# Reading a minibinder's interface with a response regulator

The starting design is a 64-residue minibinder that lays two helices against a DNA-binding response regulator from Bacillota.

Target: MDKIGILIVDDHAVLRTGLRLLLDSQKDMEIIGETGSGMEALGMAADLKPRVILLDLSLDDINGLEILSELKAIDPYIKVLVLTMHDDEGYLHKVLEGGGDGYILKKAADIELITAIRAVNRDEIFLDPSLTRAVLRSIYNSNNRDAQEHSGDEDILSNREKEVLKLVALGYTNKQIADQLVVSIKTIESHKARIREKLNMNYRSDLVKYAIQKGILSKEEEK

Starting design: RRREEEKEREFEELRREFLRLRERILERERRFEDGDGDDDLDDALQDLAVAFLRRFFEIEEEFS

Predicted structure:
């Protein structure tokens, strides 16, 4: 089985040591490069073609959001997982627009990083629920001006399907959704399959974009 | 300035200490025969990495 090739981009060398310690303990992962420079990361990504890039947005030499879009432009196969301090909530929607494949808090890396890498390697988006809520609050405030444009699309999905889609967009697993809605996991899988069929969408990232764009989450996030 | 220098000193001490611990773990595993040792090695290295990262962010908070 081929290992997941990882490039670490973070300007704090001691933090990179910690990330290396964590990822080296995993048999399915291989760090193929590391750098503290965003400009160097662009060259390394082009040369090494990593499967996953761990990207810090707070680089000294270049804007991390600009690097994100340039990294995605090199090769769509490359997945960019953003590591952020919890104070970086203001950039989350720009990261989505730039094609970011996941978000985790740096201080949650000990718990979530390995799972997030495996998720983005499977072409899934990984979103920390606290970061997801911050993004949705920001988008909700913006969408209040455009809410009128989204009213027609809600009739395509049943009320139950909208509830499932909302929780998927918030980053909940099938088990968590089933527990919250008091149904079986198989029922959730069935609803997700019907949502994908009705919307002609195959990836979670598409469903997340749809839910945000259509305002499906705005009513229940006002509290 | 002084706090930033102290913070960087704490980080370098963290790095040195934990790299030495990693080497001890790897040396112990070389002394054991293969087989079930791979799972124990993976757990030990992951526990070390978790401790490293938690200590890193404790230092960040102390100096923030």
């Amino acid at each position: 089985m081929d290992k997941i090739g990882i490039l670490i981009v973070d300007d704090h060398a001691v933090l990179r040591t910690g990330l290396r310690l964590l990822l080296d303990s995993q048999k399915d992962m291989e760090i193929i490069g590391e750098t503290g420079s965003g400009m160097e990361a662009l060259g390394m990504a082009a040369d090494l073609k990593p499967r996953v890039i761990l990207l810090d947005l707070s680089l000294d030499d270049i804007n991390g959001l600009e690097i994100l879009s340039e990294l995605k432009a090199i090769d769509p196969y490359i997945k960019v997982l953003v590591l952020t301090m919890h104070d970086d909530e203001g950039y989350l929607h720009k990261v989505l627009e730039g094609g970011g494949d996941g978000y985790i808090l740096k201080k949650a890396a000990d718990i979530e990083l390995i799972t997030a890498i495996r998720a983005v390697n499977r072409d899934e988006i990984f979103l920390d629920p606290s970061l997801t809520r911050a993004v949705l609050r920001s988008i909700y405030n913006s969408n209040n001006r455009d809410a009128q444009e989204h009213s027609g699309d809600e009739d395509i999905l049943s009320n139950r399907e909208k509830e499932v889609l909302k929780l998927v967009a918030l980053g909940y697993t099938n088990k968590q959704i089933a527990d919250q809605l008091v149904v079986s996991i198989k029922t959730i899988e069935s609803h997700k399959a019907r949502i994908r069929e009705k919307l002609n969408m195959n990836y979670r990232s598409d469903l997340v974009k749809y839910a945000i764009q259509k305002g499906i989450l705005s009513k229940e996030e006002e509290k | 300035r002084r706090r930033e220098e102290e913070k960087e000193r704490e980080f370098e001490e963290l790095r040195r200490e934990f790299l030495r611990l990693r080497e001890r773990i790897l040396e112990r595993e070389r002394r054991f025969e293969d087989g079930d040792g791979d799972d124990d090695l993976d757990d030990a290295l992951q526990d070390l990495a978790v401790a490293f990262l938690r200590r890193f962010f404790e230092i960040e908070e102390e100096f923030s």

The binder's second helix makes most of the contacts, setting A49, F52, L53, F56 and F57 against a largely nonpolar surface that includes target V14, L15, G18, L21 and L22. Salt bridges reach target K27 and D110.

All structures here are computed, and every verdict on binding comes from a prediction rather than a measurement. Each variant mutates the template, meaning the best design so far.

## Variant 1

What does F11N/R22K/L45R/F57G do? Binder F11 touches target H12 and V14, R22 meets L21, L45 grazes L21 and S25, and F57 contacts L15, M85, K106 and K107.

Prediction: The variant scores far below the template and cannot be placed reliably. Losing two aromatic rings probably strips away nonpolar contact, though no mutation is isolated.

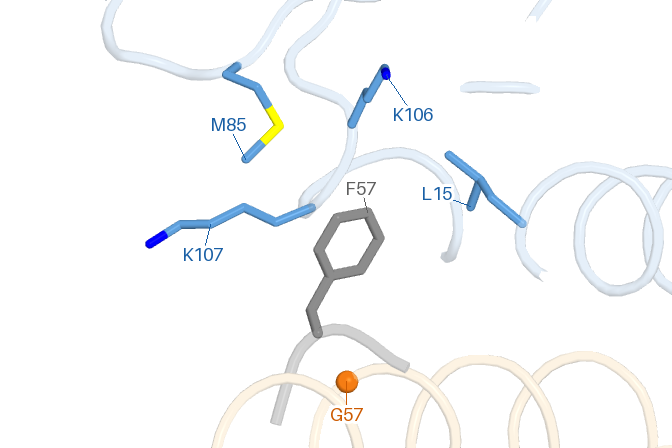
F57G overlaid on the template's pose near target L15, M85, K106 and K107, with the old side chain gray, the new orange and target residues blue. These views use one predicted model apiece and draw its polar contacts as dashes; the text goes by what most predictions agree on, which may be fewer bonds.

## Variant 2

How does E29A/D38E/V50I/E60L fare? Binder D38 pairs with target K27 and V50 touches D110, while E29 and E60 have no lasting contacts.

Prediction: It is a much poorer predicted binder. E38 and I50 keep the same partners, and binder L19 loses target T17. These small shifts do not explain the drop.

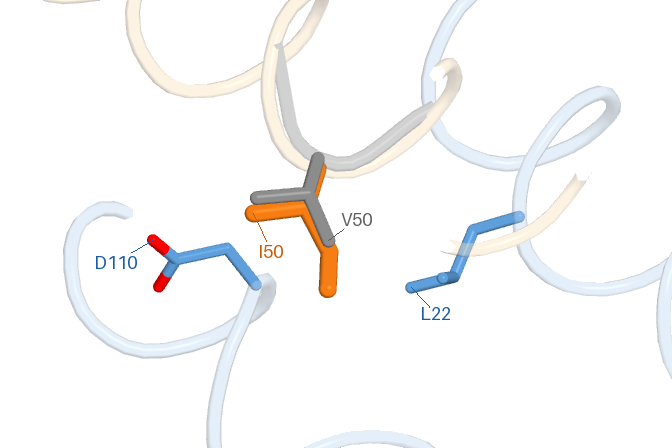
V50I beside target L22 and D110.

## Variant 3

What follows from E12L/R15K/R22F/L53S? Binder E12 brushes target V14, R15 touches V14 and T17, R22 meets L21, and L53 lies against G18, L22 and D110.

Prediction: The calculation strongly disfavors it and finds no dependable arrangement. A small, polar serine may leave L53's space unfilled, but the other mutations could contribute.

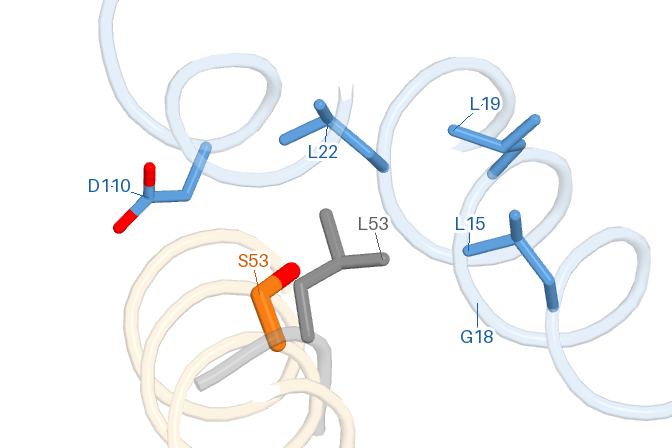
L53S overlaid on the template's pose near target L15, G18, L19, L22 and D110.

## Variant 4

What happens with F11H/D42N/A49F/F52S? Binder F11 touches target H12 and V14, D42 pairs with K27, A49 meets L21 and L22, and F52 covers V14, T17, G18 and L21.

Prediction: By the model, it is far less likely to bind, and its placement is uncertain. Phenylalanine may crowd position 49, while serine may leave a gap over target G18, which has no side chain to fill it.

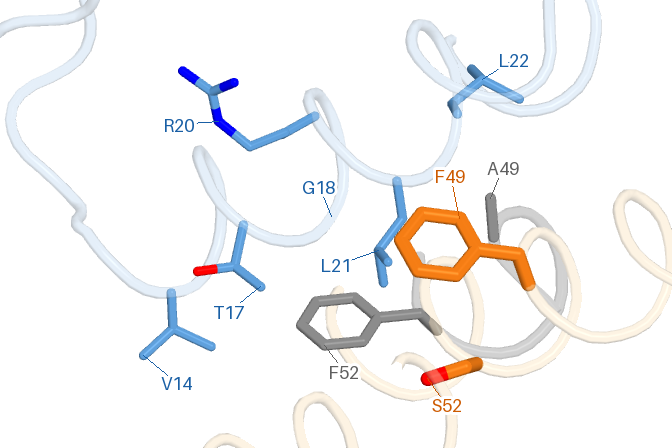
A49F/F52S overlaid on the template's pose near target V14, T17, G18, L21 and L22.

## Variant 5

How does F11Y/D42E/F57L/E60D compare? Binder F11 meets target H12 and V14, D42 pairs with K27, F57 touches L15, M85, K106 and K107, and E60 lacks a regular partner.

Prediction: It underperforms badly in silico, with no trustworthy pose. Each swap is conservative, so exact shape may matter at one or more of these sites.

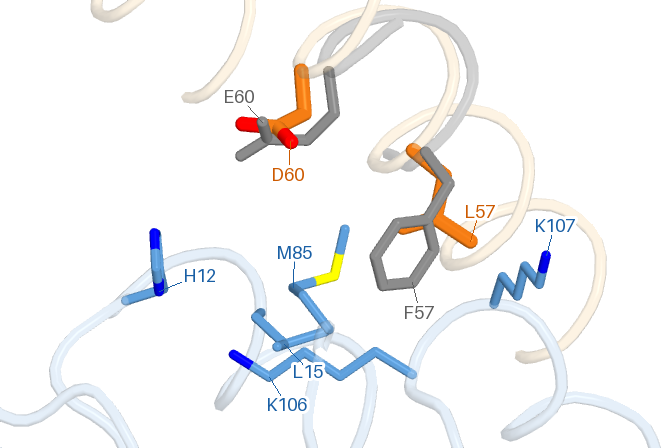
F57L/E60D near target H12, L15, M85, K106 and K107.

## Variant 6

What does F56L do alone? Binder F56 rests against target H12, V14 and L15.

Prediction: This variant scores far below the template. L56 keeps V14 and L15 but loses H12, and contacts shift along both binder helices. Leucine is nonpolar too, but apparently lacks the ring's reach.

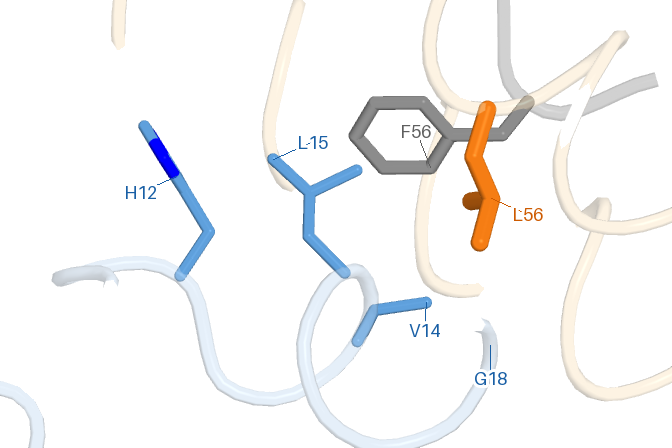
F56L beside target H12, V14, L15 and G18.

## Variant 7

What is the effect of R15Y? Binder R15 lies along target V14 and T17.

Prediction: The model makes binding much less likely and settles on no reliable pose. A rigid ring may fit poorly where arginine's flexible chain can bend along the surface.

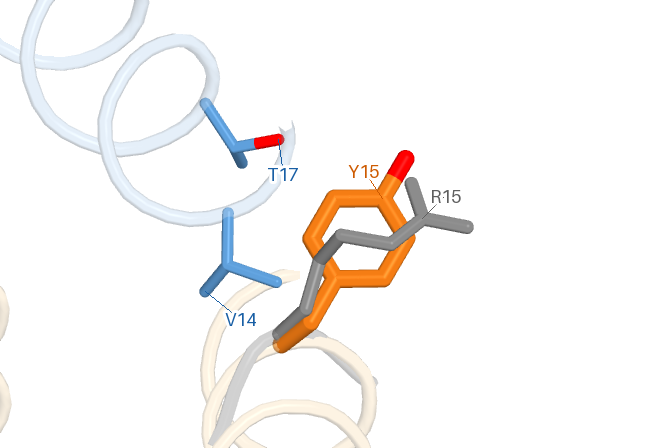
R15Y overlaid on the template's pose near target V14 and T17.

## Variant 8

Where does E8H/E12D/L53R/R54A lead? Binder E8 grazes target H12 and E12 grazes V14; L53 contacts G18, L22 and D110, and R54 forms a salt bridge with D110.

Prediction: The result is a far poorer predicted binder whose position is unresolved. Putting a charge in a largely nonpolar site and removing a salt bridge are both plausible causes.

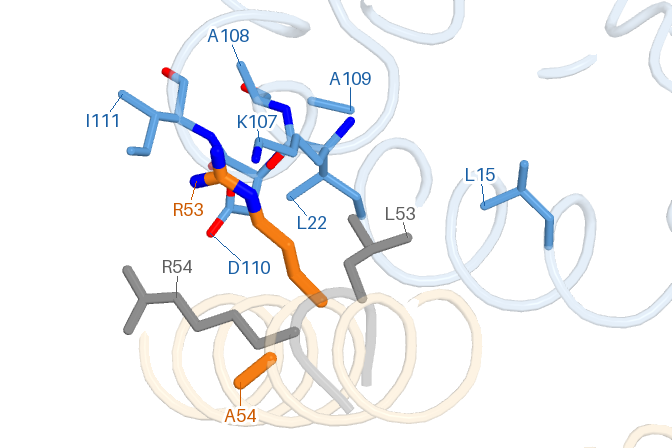
L53R/R54A overlaid on the template's pose near target L15, L22, K107 and D110.

## Variant 9

How does F56W fare? Binder F56 touches target H12, V14 and L15.

Prediction: It is heavily disfavored by the calculation. W56 keeps those partners and adds M85 and K106, but binder F57 loses target L15. The larger ring may displace its neighbor. With leucine also faring poorly, the site seems sized for phenylalanine.

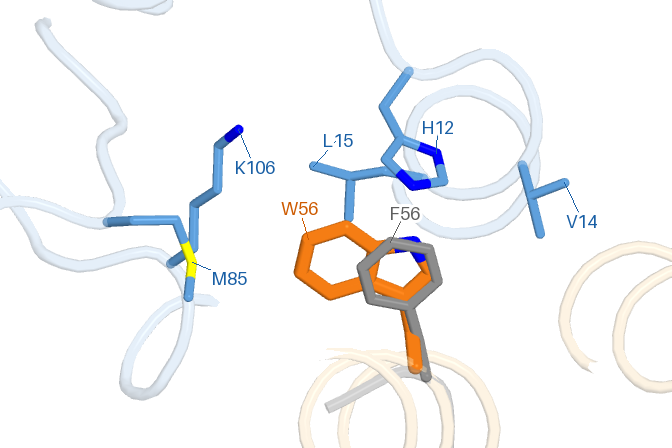
F56W beside target H12, V14, L15, M85 and K106.

## Variant 10

What does D42Y do? Binder D42 forms a salt bridge with target K27.

Prediction: The variant outperforms the template in silico and replaces it. Y42 lies against target S25 and K27, and binder D39 now pairs with K27, although the first helix loses some contact. The ring probably adds contact area while a nearby acid takes over the charge pairing.

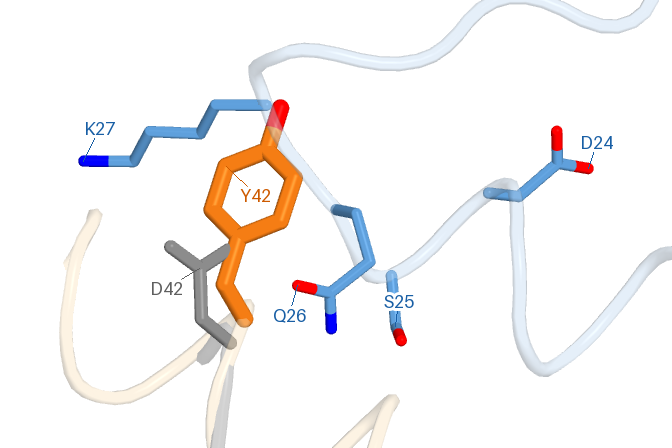
D42Y beside target D24, S25, Q26 and K27.

## Variant 11

What follows from R1S/G37S/Q46E/V50K? Binder R1 and G37 have no lasting contacts, Q46 hydrogen-bonds to target Q26, and V50 touches D110.

Prediction: It is a better predicted binder and becomes the template. E46 retains the hydrogen bond and K50 touches D110, while binder D38 loses its salt bridge to target K27. Lysine may suit the acidic D110, though no salt bridge appears between them and no single mutation can take the credit.

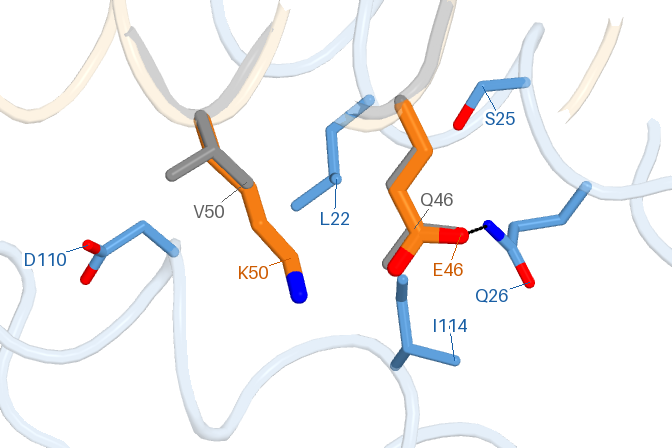
Q46E/V50K near target L22, S25, Q26, D110 and I114.

## Variant 12

What is the effect of D38E? Binder D38 now only brushes target K27.

Prediction: It scores about level with the template, which stays. The longer E38 rests against K27 but probably adds little, since binder D39 already supplies a countercharge.

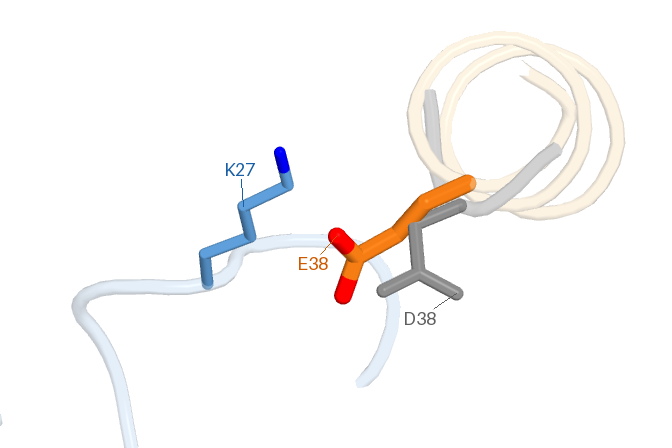
D38E beside target K27.

## Variant 13

How does D34E compare? Binder D34 sits in a loop, with no regular target partner.

Prediction: By the model, binding is about equally likely, so the template is kept. E34 also finds no partner, as might be expected for a mild swap away from the interface.

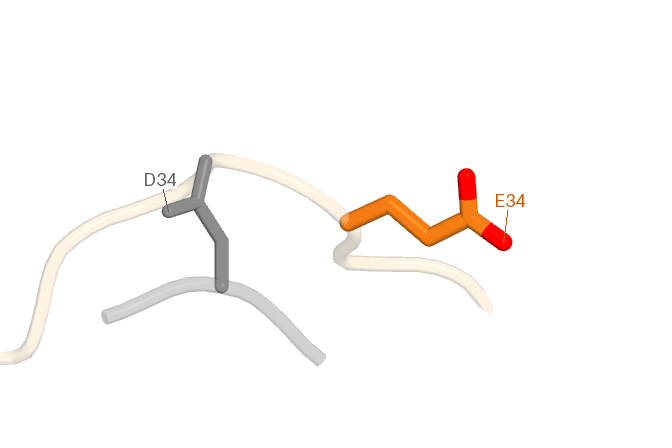
D34E, with the template overlaid on the variant's pose and no target residue near enough to draw.

## Variant 14

What happens with R15G/R22F/L53Q/E60D? Binder R15 touches target V14, R22 grazes L21, L53 contacts G18, L22 and D110, and E60 brushes H12.

Prediction: The calculation disfavors it by a wide margin and cannot dock it convincingly. Glycine may loosen the first helix, and glutamine, like serine and arginine before it, may be too polar for position 53.

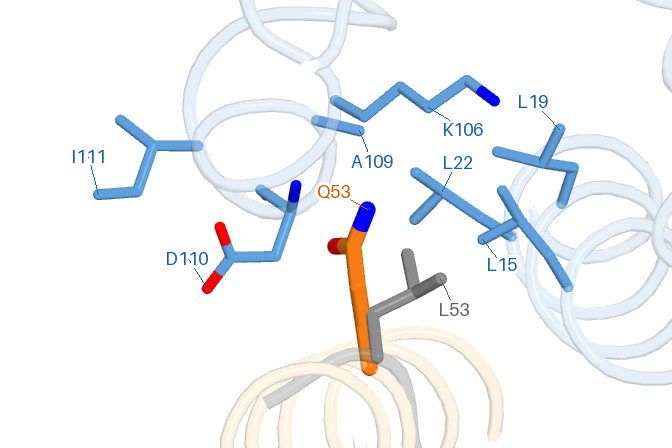
L53Q overlaid on the template's pose near target L15, L19, L22 and D110.

## Variant 15

What does F11R/R15L/L26K/E33P do? Binder F11 touches target H12 and V14, R15 meets V14, and L26 and E33 make no lasting contact.

Prediction: It underperforms the template in silico and is set aside. Binder R11 and E8 hydrogen-bond to target H12, and L15 touches V14 and T17, but binder F52 loses both V14 and T17. The new polar contacts may not repay the lost aromatic packing.

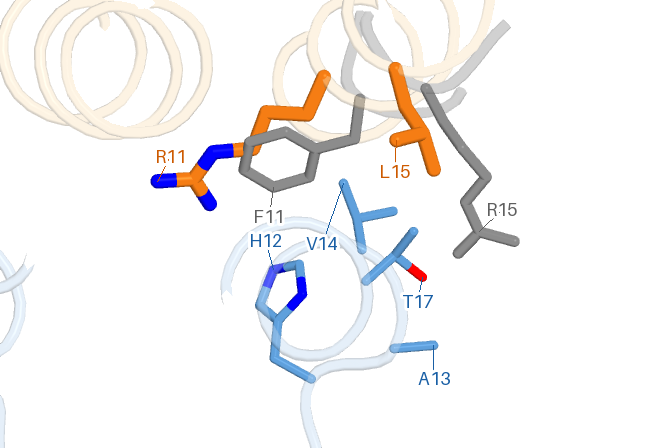
F11R/R15L near target H12, A13, V14 and T17.

## What the target wants

The best design is variant 11, which carries R1S/G37S/D42Y/Q46E/V50K and is a far better predicted binder than the start.

Final design: SRREEEKEREFEELRREFLRLRERILERERRFEDGDSDDDLYDALEDLAKAFLRRFFEIEEEFS

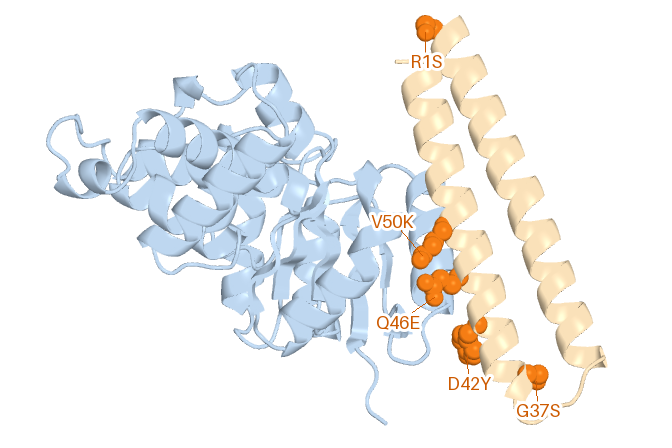
The final complex, with the target pale blue, the binder pale orange and side chains that differ from the start as orange spheres.

The predictions favor a closely fitted nonpolar core: binder A49 against target L21 and L22, L53 against G18 and L22, and phenylalanines at 11, 52, 56 and 57 covering the surface around H12, V14, L15, G18 and M85. Single mutations support keeping F56 and R15; evidence for the other core residues comes from combined mutations.

At the rim, they favor binder Y42 against target S25 and K27, with D39 pairing with K27. The best design also offers E46 to target Q26, and K50 and R54 to D110. Binder positions 34 and 38 accept either acidic residue.

The predictions argue against leucine or tryptophan at 56 and tyrosine at 15. More tentatively, they discourage polar residues at 53, bulk at 49, and replacing the other interface phenylalanines.